A binder at this site on the BadF/BadG/BcrA/BcrD-type ATPase domain-containing protein faces mixed chemistry: acidic, basic and nonpolar side chains lie close together, so a group that suits one neighbor may repel another.

Target sequence: MIFAGVDVGSMSAEAVLFDGEKILAHSTIVVKPNPLQSATIVMDTVLAESGLTYDDVTYCVSTGYGRERIPFAQHDVSEISCHGKGAVWAIPSIKTVIDIGGQDSKVIRVDANGDMDDFVMNDKCAAGTGRFLEGIAKTFHLHVSDLGVLALNGTDPAPINSICTVFANFDVMCMLAEGQTKENIAYGVSNVLARRIFGLVSKVGLVEDVCITGGVAKNQGVVRSLEDIMEVPIQKLPVDSQIVGALGAALFACQRYENLQEKNKAEAN

Starting nanobody sequence: QLQLVESGGGLVQAGGSMRLSCAASRNIIAYDIGWHRQAPGKQRELVAKINYHGTNYADSVKGRFTISRDNTKNTVYLQMNSLKVEDTAVYYCAAENPGGDWGYWGQGTQVTVSS

This is the structural model for those sequences.
Amino acid sequence: MIFAGVDVGSMSAEAVLFDGEKILAHSTIVVKPNPLQSATIVMDTVLAESGLTYDDVTYCVSTGYGRERIPFAQHDVSEISCHGKGAVWAIPSIKTVIDIGGQDSKVIRVDANGDMDDFVMNDKCAAGTGRFLEGIAKTFHLHVSDLGVLALNGTDPAPINSICTVFANFDVMCMLAEGQTKENIAYGVSNVLARRIFGLVSKVGLVEDVCITGGVAKNQGVVRSLEDIMEVPIQKLPVDSQIVGALGAALFACQRYENLQEKNKAEAN
Amino acid sequence: QLQLVESGGGLVQAGGSMRLSCAASRNIIAYDIGWHRQAPGKQRELVAKINYHGTNYADSVKGRFTISRDNTKNTVYLQMNSLKVEDTAVYYCAAENPGGDWGYWGQGTQVTVSS
């Protein structure tokens, strides 16, 4: 049996095909203006790569901000639930999931089944999100994926106390004029983001083991800064951190299908 | 565990307005919260839903009903305007469990719209 998860986020969309034991295929794109278009592109990609059709998919769950009105999904589940489920499936000892998204950041406490126990979110200040990093990369005329390496090459982090994304370009140019290197600025920026995320972690309570999901998890400068301030290691996911939401959706698809089969048997008796 | 208690129901004339409240026992920002209703002899139906991304409404109530929340009070509201006799039902507040099913329910509050 084939289960699917589709994560339609604000910045990226993902699809995962799951057979009940392992991931068969996954795809990630930058979102299109229409959520259904994004969902269709990633789903078509994973089906084509696997030699499958929509008819081969036993059950599909959608998640993310754009999860509603996806006609090939039989059910939708919040991205918060899906990140928790996917993280714990990947590493059963996870108790704290840090999701650093493009427009918001979340810290999710989970139980042994990956179900949410507690949750806190930051959507009021961009400084704790991937959008902040994108603004800094633009100022350096770099791709956001380059910032992690830059930060790791820093030796003395630039002293950044508070950053608003509105001021990011001007503040960076001022620091460069004052003799700060791009490497030390990227390091200082990583520390600002880590401090914002640690504020969220402190509200929910830090419980090991800890992982990061989303695209920012690939920024090793941010990971280092978070490990330093939390004083605990961040577990390395054995799957792409960007697909964890879609993986969680596929796991809920499997679980929901099994529950529906059990309910149908009980009613037939 | 999460407990939900509705209030604000009662008798109202057609064309009138009413506000329902749903008090939660804990922080609800992470939950999808919905108002459901069950008219006599009908199945329970979702009327309005809210999460931190936004709101959704059944076609039968669009433009007349508004769902909102106050996270500082752990409370969700349903403002019902231009009420019709067909809106007569028991109204339930519910929250989705992690799997996306309506797993937490209040006991309901009666709304009766007279002509």
């Amino acid at each position: 049996m084939i289960f699917a998860g589709v994560d339609v986020g604000s910045m990226s969309a993902e699809a995962v095909l799951f057979d009940g034991e392992k991931i068969l295929a996954h795809s990630t794109i930058v979102v299109k203006p229409n959520p259904l278009q994004s969902a269709t592109i990633v789903m078509d990609t994973v089906l084509a790569e696997s030699g499958l059709t929509y008819d081969d998919v036993t059950y599909c769950v959608s998640t993310g901000y754009g999860r509603e009105r996806i006609p090939f999904a039989q059910h939708d589940v919040s991205e918060i639930s899906c990140h928790g489920k996917g993280a714990v499936w990947a590493i059963p000892s996870i108790k704290t999931v840090i999701d650093i998204g493009g427009q918001d950041s979340k810290v999710i406490r989970v139980d042994a089944n990956g179900d949410m126990d507690d949750f806190v979110m930051n959507d009021k200040c961009a400084a704790g999100t991937g959008r902040f990093l994108e603004g800094i990369a633009k100022t350096f005329h770099l791709h956001v994926s380059d910032l992690g390496v830059l930060a790791l090459n820093g030796t003395d982090p630039a002293p950044i106390n508070s950053i608003c994304t509105v001021f990011a370009n001007f503040d960076v140019m001022c620091m460069l004029a004052e003799g700060q290197t791009k490497e030390n600025i990227a390091y200082g920026v990583s520390n600002v983001l880590a401090r914002r995320i640690f504020g969220l972690v402190s509200k929910v309570g830090l419980v090991e083991d800890v992982c990061i999901t989303g695209g920012v998890a690939k920024n090793q400068g941010v990971v280092r800064s978070l490990e330093d301030i939390m004083e605990v290691p961040i577990q390395k996911l054995p799957v792409d951190s960007q697909i964890v939401g879609a993986l969680g959706a596929a796991l809920f698809a499997c679980q929901r299908y099994e529950n529906l089969q059990e309910k149908n048997k009980a009613e037939a008796n | 565990q999460l407990q939900l208690v509705e209030s604000g129901g009662g008798l109202v004339q057609a064309g009138g307005s009413m506000r329902l409240s749903c008090a939660a026992s804990r922080n609800i920002i992470a939950y999808d919260i919905g108002w459901h209703r069950q008219a006599p002899g009908k199945q329970r139906e979702l009327v309005a839903k809210i999460n931190y991304h936004g709101t959704n409404y059944a076609d039968s109530v669009k433009g007349r009903f508004t769902i909102s929340r106050d996270n500082t009070k752990n409370t969700v509201y349903l403002q019902m305007n231009s009420l019709k006799v067909e809106d007569t039902a028991v109204y339930y507040c519910a929250a989705e469990n992690p799997g996306g099913d309506w797993g937490y329910w209040g006991q309901g509050t009666q709304v009766t719209v007279s002509s």

All structures and outcomes here are computed rather than measured. Residues are numbered sequentially along each chain, not by an antibody scheme. The starting nanobody is the first lead, and a mutation is carried forward only where stated.

## Variant 1: N56R

Problem: Binder Asn56, in CDR2, hydrogen-bonds to target Glu68. What happens to predicted binding with N56R?

Solution: It improves, and this variant becomes the current lead. Arg56 forms a salt bridge with Glu68, so charge attraction probably adds to what the neutral amide offers.

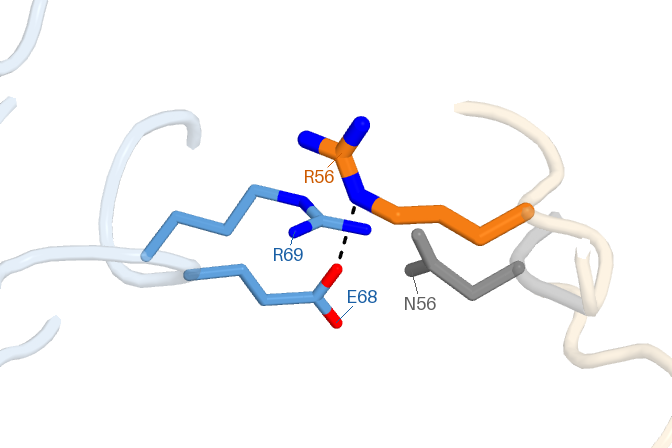
N56R beside target Glu68 and Arg69, with the old side chain gray, the new one orange and target residues blue. Throughout, dashed lines are the polar contacts of just the one model drawn; the description keeps to bonds found in a majority of the models.

## Variant 2: G100Y

Problem: In the current lead, CDR3 Gly100 only grazes target His75 and Asp76. What consequence does G100Y have?

Solution: Predicted binding becomes weaker. Tyr100 contacts target Asn259 and makes a backbone hydrogen bond to Arg256, but binder Pro98 loses its backbone bond to target Ser81. The bulky ring may shift how the loop sits.

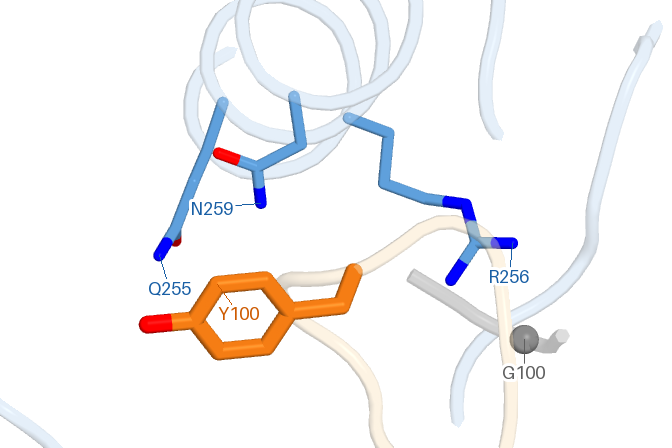
G100Y near target Gln255, Arg256 and Asn259, with the old binder overlaid on the new pose.

## Variant 3: D101W

Problem: Binder Asp101, in CDR3, forms a salt bridge with Arg256 on a target helix. True or false: with D101W, predicted binding falls below that of the current lead.

Solution: True, by a wide margin. The variant cannot be placed reliably on the target, so its contacts are unknown. Trading a charge pair for a large neutral ring is a plausible cause.

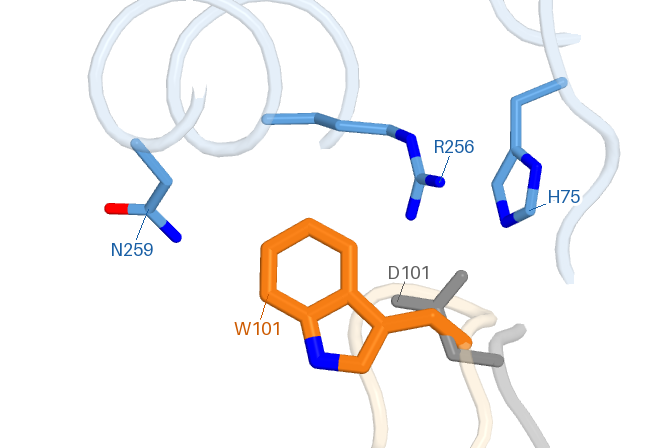
D101W with target His75, Arg256 and Asn259.

## Variant 4: P98H

Problem: Binder Pro98, in CDR3, rests against target Asp115 and hydrogen-bonds through its backbone to Ser81. Following P98H, how does the binder compare with the current lead?

Solution: It is predicted to bind comparably, and Pro98 stays. His98 keeps those contacts, touches target Met116 and hydrogen-bonds to its backbone. The contacts do not explain why this brings no gain.

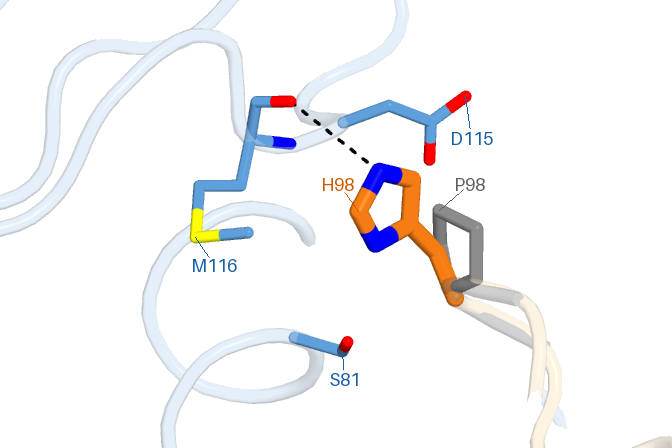
P98H with target Ser81, Asp115 and Met116.

## Variant 5: D32I

Problem: Binder Asp32, in CDR1, forms a salt bridge with target Arg67. Does D32I hurt predicted binding?

Solution: Yes, it does. Ile32 hardly reaches target Arg67 and Ser78, and its hydrocarbon probably offers little to replace the lost charge pair.

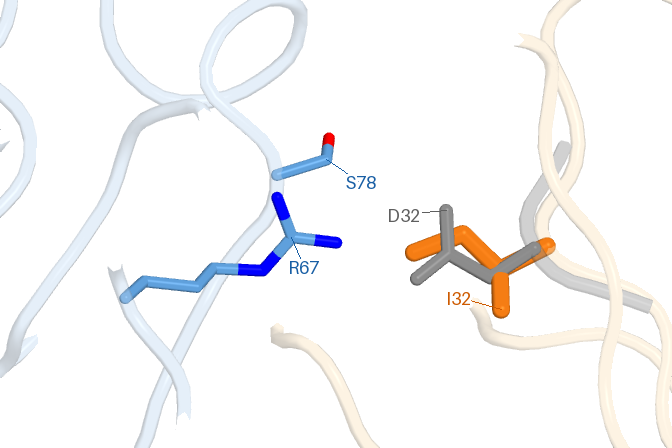
D32I beside target Arg67 and Ser78.

## Variant 6: H53R

Problem: Binder His53, in CDR2, lies against target Tyr65 and Glu79, hydrogen-bonding to the latter. What happens when the binder carries H53R?

Solution: Predicted binding deteriorates sharply, and no trustworthy arrangement of the complex emerges. Arginine could in principle pair with Glu79, but may be too long here or be repelled by target Arg67 and Lys106.

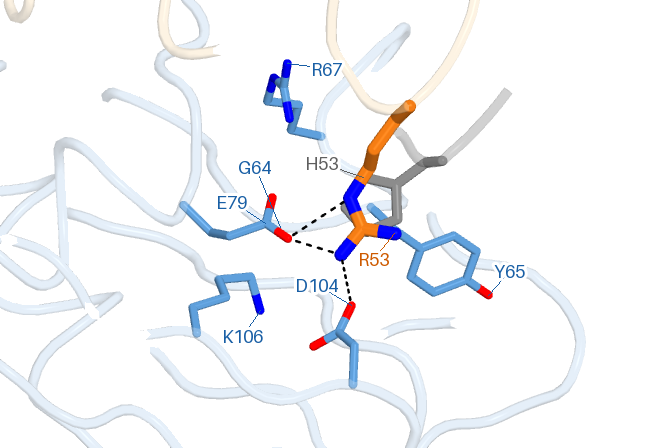
H53R among target Tyr65, Arg67, Glu79 and Lys106.

## Variant 7: Y52E

Problem: Binder Tyr52, in CDR2, hydrogen-bonds to target Glu79 and nestles against it, Ile80, Lys106 and Met121. What consequence does Y52E have?

Solution: Computed binding becomes much weaker, with a placement too uncertain to show contacts. A carboxylate is probably costly to strip of water beside nonpolar Ile80 and Met121.

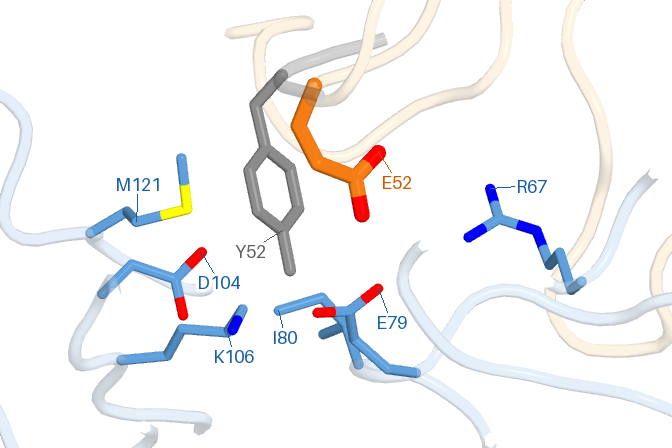
Y52E among target Glu79, Ile80, Lys106 and Met121.

## Variant 8: Y52R

Problem: Binder Tyr52 touches both charged target residues (Glu79, Lys106) and nonpolar ones (Ile80, Met121). True or false: with Y52R, predicted binding falls below that of the current lead.

Solution: True, it is expected to bind less well. Arg52 forms salt bridges with target Glu79 and Asp104 and still touches Met121, but loses Ile80 and sits near positive Lys106. Binder Tyr31 and Pro98 also lose packing. Repulsion and poorer fit seem to outweigh the new bridges.

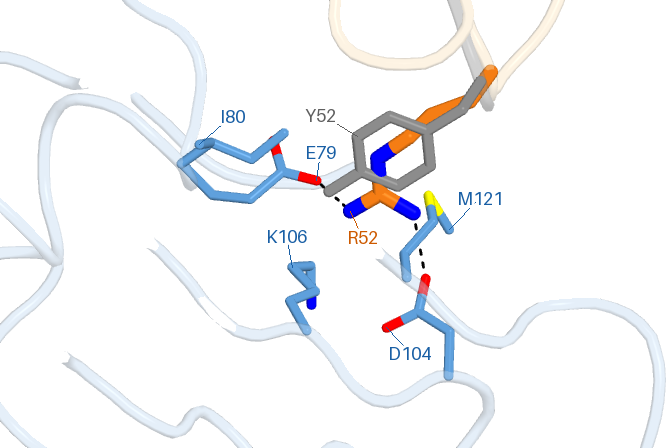
Y52R among target Glu79, Ile80, Asp104, Lys106 and Met121.

## Variant 9: A30P

Problem: Binder Ala30, in CDR1, contacts target Met116 and Phe119. Following A30P, how does the binder compare with the current lead?

Solution: It is predicted to bind better, so A30P joins N56R in the lead. Pro30 touches the same residues, while binder Asn27 gains a hydrogen bond to the backbone of Phe119. Proline's ring may hold the loop in a suitable shape.

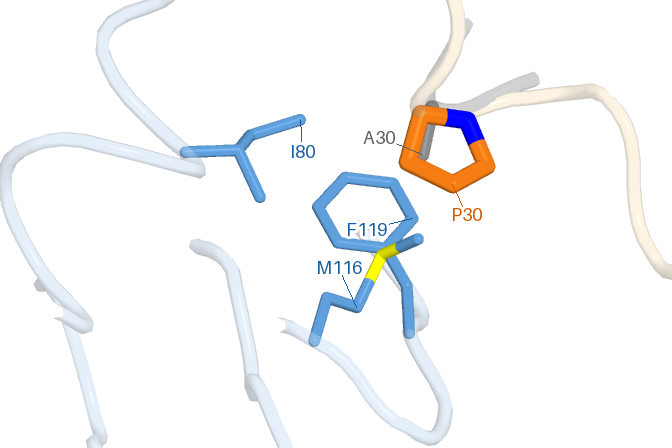
A30P beside target Ile80, Met116 and Phe119.

## Variant 10: Y52M

Problem: Binder Tyr52 still hydrogen-bonds to target Glu79 and touches Ile80, Lys106 and Met121. Does Y52M hurt predicted binding?

Solution: No, it helps, and the mutation is kept. Met52 retains only the contacts with Ile80 and Met121. Since glutamate and arginine both fare worse than tyrosine, nonpolar fit probably matters more here than the hydrogen bond.

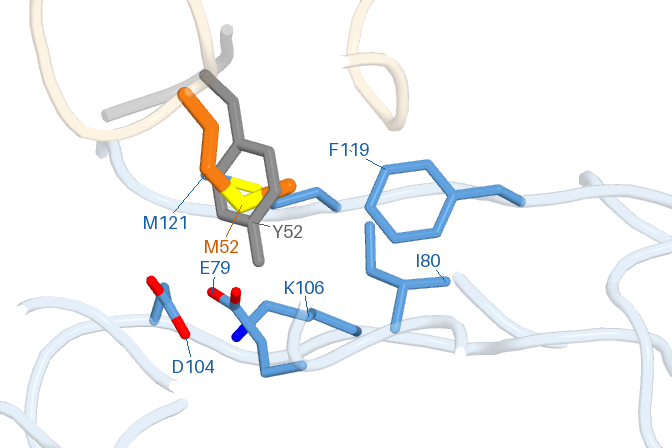
Y52M among target Glu79, Ile80, Lys106 and Met121.

## Variant 11: P98D

Problem: Binder Pro98 still contacts target Asp115 and bonds through its backbone to Ser81. What happens when the binder carries P98D?

Solution: Modelled binding improves, and this variant becomes the current lead. Asp98 keeps those contacts, fits against Ser81 and adds hydrogen bonds to it and to the backbone of target Met116. These apparently outweigh repulsion from Asp115. Histidine also reaches Met116 without benefit, so the extra hold on Ser81 may be the difference.

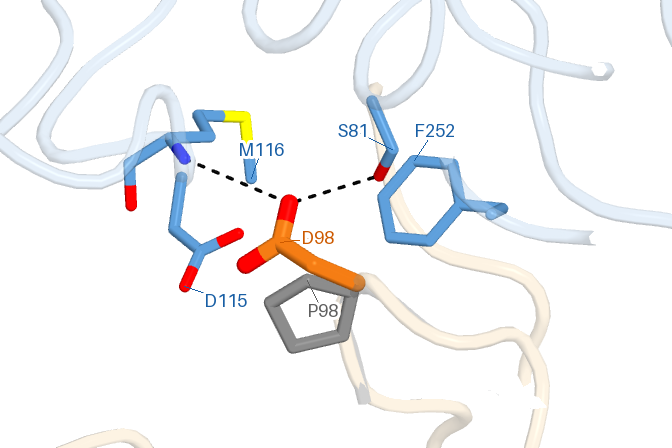
P98D with target Ser81, Asp115, Met116 and Phe252.

## Variant 12: H53N

Problem: Binder His53 continues to touch target Tyr65 and hydrogen-bond to Glu79. What consequence does H53N have?

Solution: Predicted binding weakens. Asn53 keeps the Tyr65 contact but loses Glu79, perhaps because the smaller amide cannot reach it.

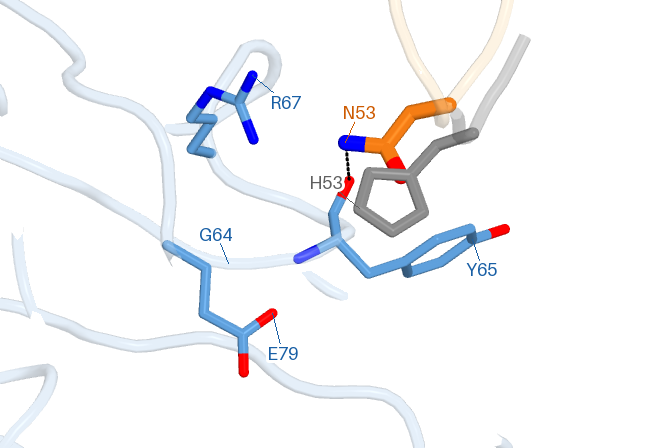
H53N near target Tyr65, Arg67 and Glu79.

## Variant 13: P30T

Problem: Binder Pro30 now sits against target Ile80, Met116 and Phe119. True or false: with P30T, predicted binding falls below that of the current lead.

Solution: True, and the drop is large. Thr30 keeps Ile80 and Phe119, but both it and binder Tyr31 lose Met116. Binder Arg26 and Asn27 also lose their hydrogen bonds to the target backbone at Asp117 and Phe119. Losses spread along CDR1 support the idea that proline organizes this loop.

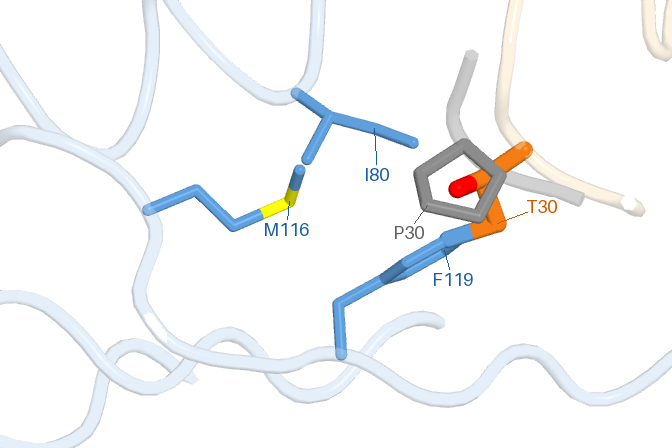
P30T beside target Ile80, Met116 and Phe119.

## Variant 14: D32R

Problem: Binder Asp32 pairs with target Arg67 but also lies near the target's acidic Glu68 and Asp76. Following D32R, how does the binder compare with the current lead?

Solution: It is predicted to bind worse. Arg32 forms salt bridges with Glu68 and Asp76 but faces positive Arg67, which now pairs with binder Glu96. Binder Asp98 loses its side-chain hydrogen bonds to target Ser81 and Met116. As isoleucine also suggests, the original charge pair seems hard to replace.

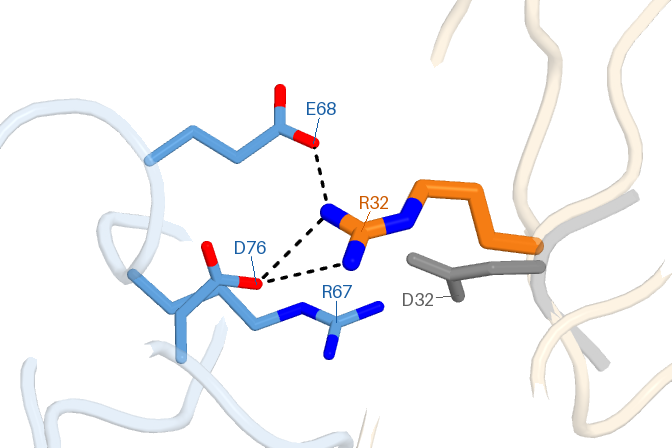
D32R among target Arg67, Glu68 and Asp76.

## Variant 15: H53E

Problem: Binder His53 spans target Tyr65 and its hydrogen-bond partner Glu79. Does H53E hurt predicted binding?

Solution: Yes, and His53 stays. Glu53 touches Tyr65 and gains a salt bridge with target Arg67, but puts negative charge beside Glu79. Histidine appears to suit Glu79 in both reach and chemistry better than arginine, asparagine or glutamate.

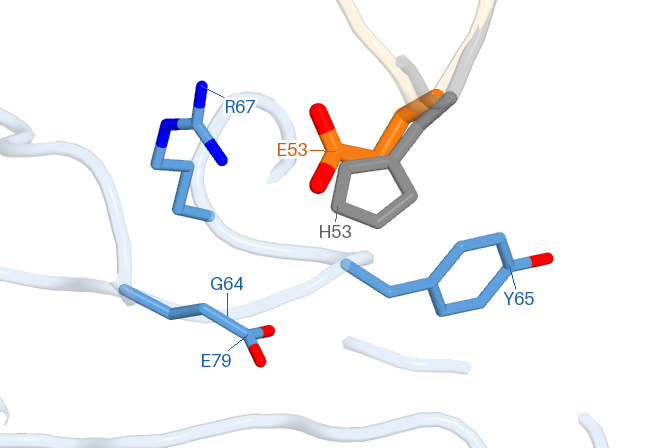
H53E near target Tyr65, Arg67 and Glu79.

## What the predictions favor

The best design combines N56R, A30P, Y52M and P98D. It is predicted to bind far better than the start, with a confidently modelled interface.

Final sequence: QLQLVESGGGLVQAGGSMRLSCAASRNIIPYDIGWHRQAPGKQRELVAKINMHGTRYADSVKGRFTISRDNTKNTVYLQMNSLKVEDTAVYYCAAENDGGDWGYWGQGTQVTVSS

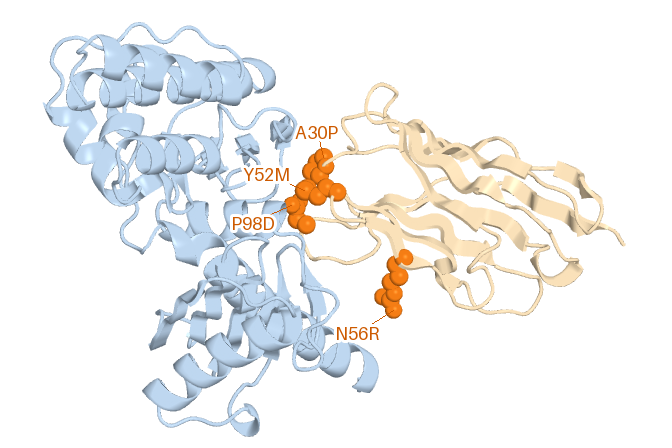
The final complex, with the target pale blue, the binder pale orange and side chains that differ from the start as orange spheres.

The predictions favor nonpolar binder side chains against the target's nonpolar residues: proline at 30 for Ile80, Met116 and Phe119, and methionine at 52 for Ile80 and Met121. Around these they favor matched polar partners: aspartate at 32 and 101 for target Arg67 and Arg256, histidine at 53 for Tyr65 and Glu79, and aspartate at 98 for Ser81 and the Met116 backbone. Arginine is preferred to asparagine at 56, although its bridge to target Glu68 does not appear in the final model.

They disfavor charge at binder position 52, threonine at 30, a bulky ring in place of Gly100 or Asp101, and every tested replacement of Asp32 or His53, even those that create new salt bridges.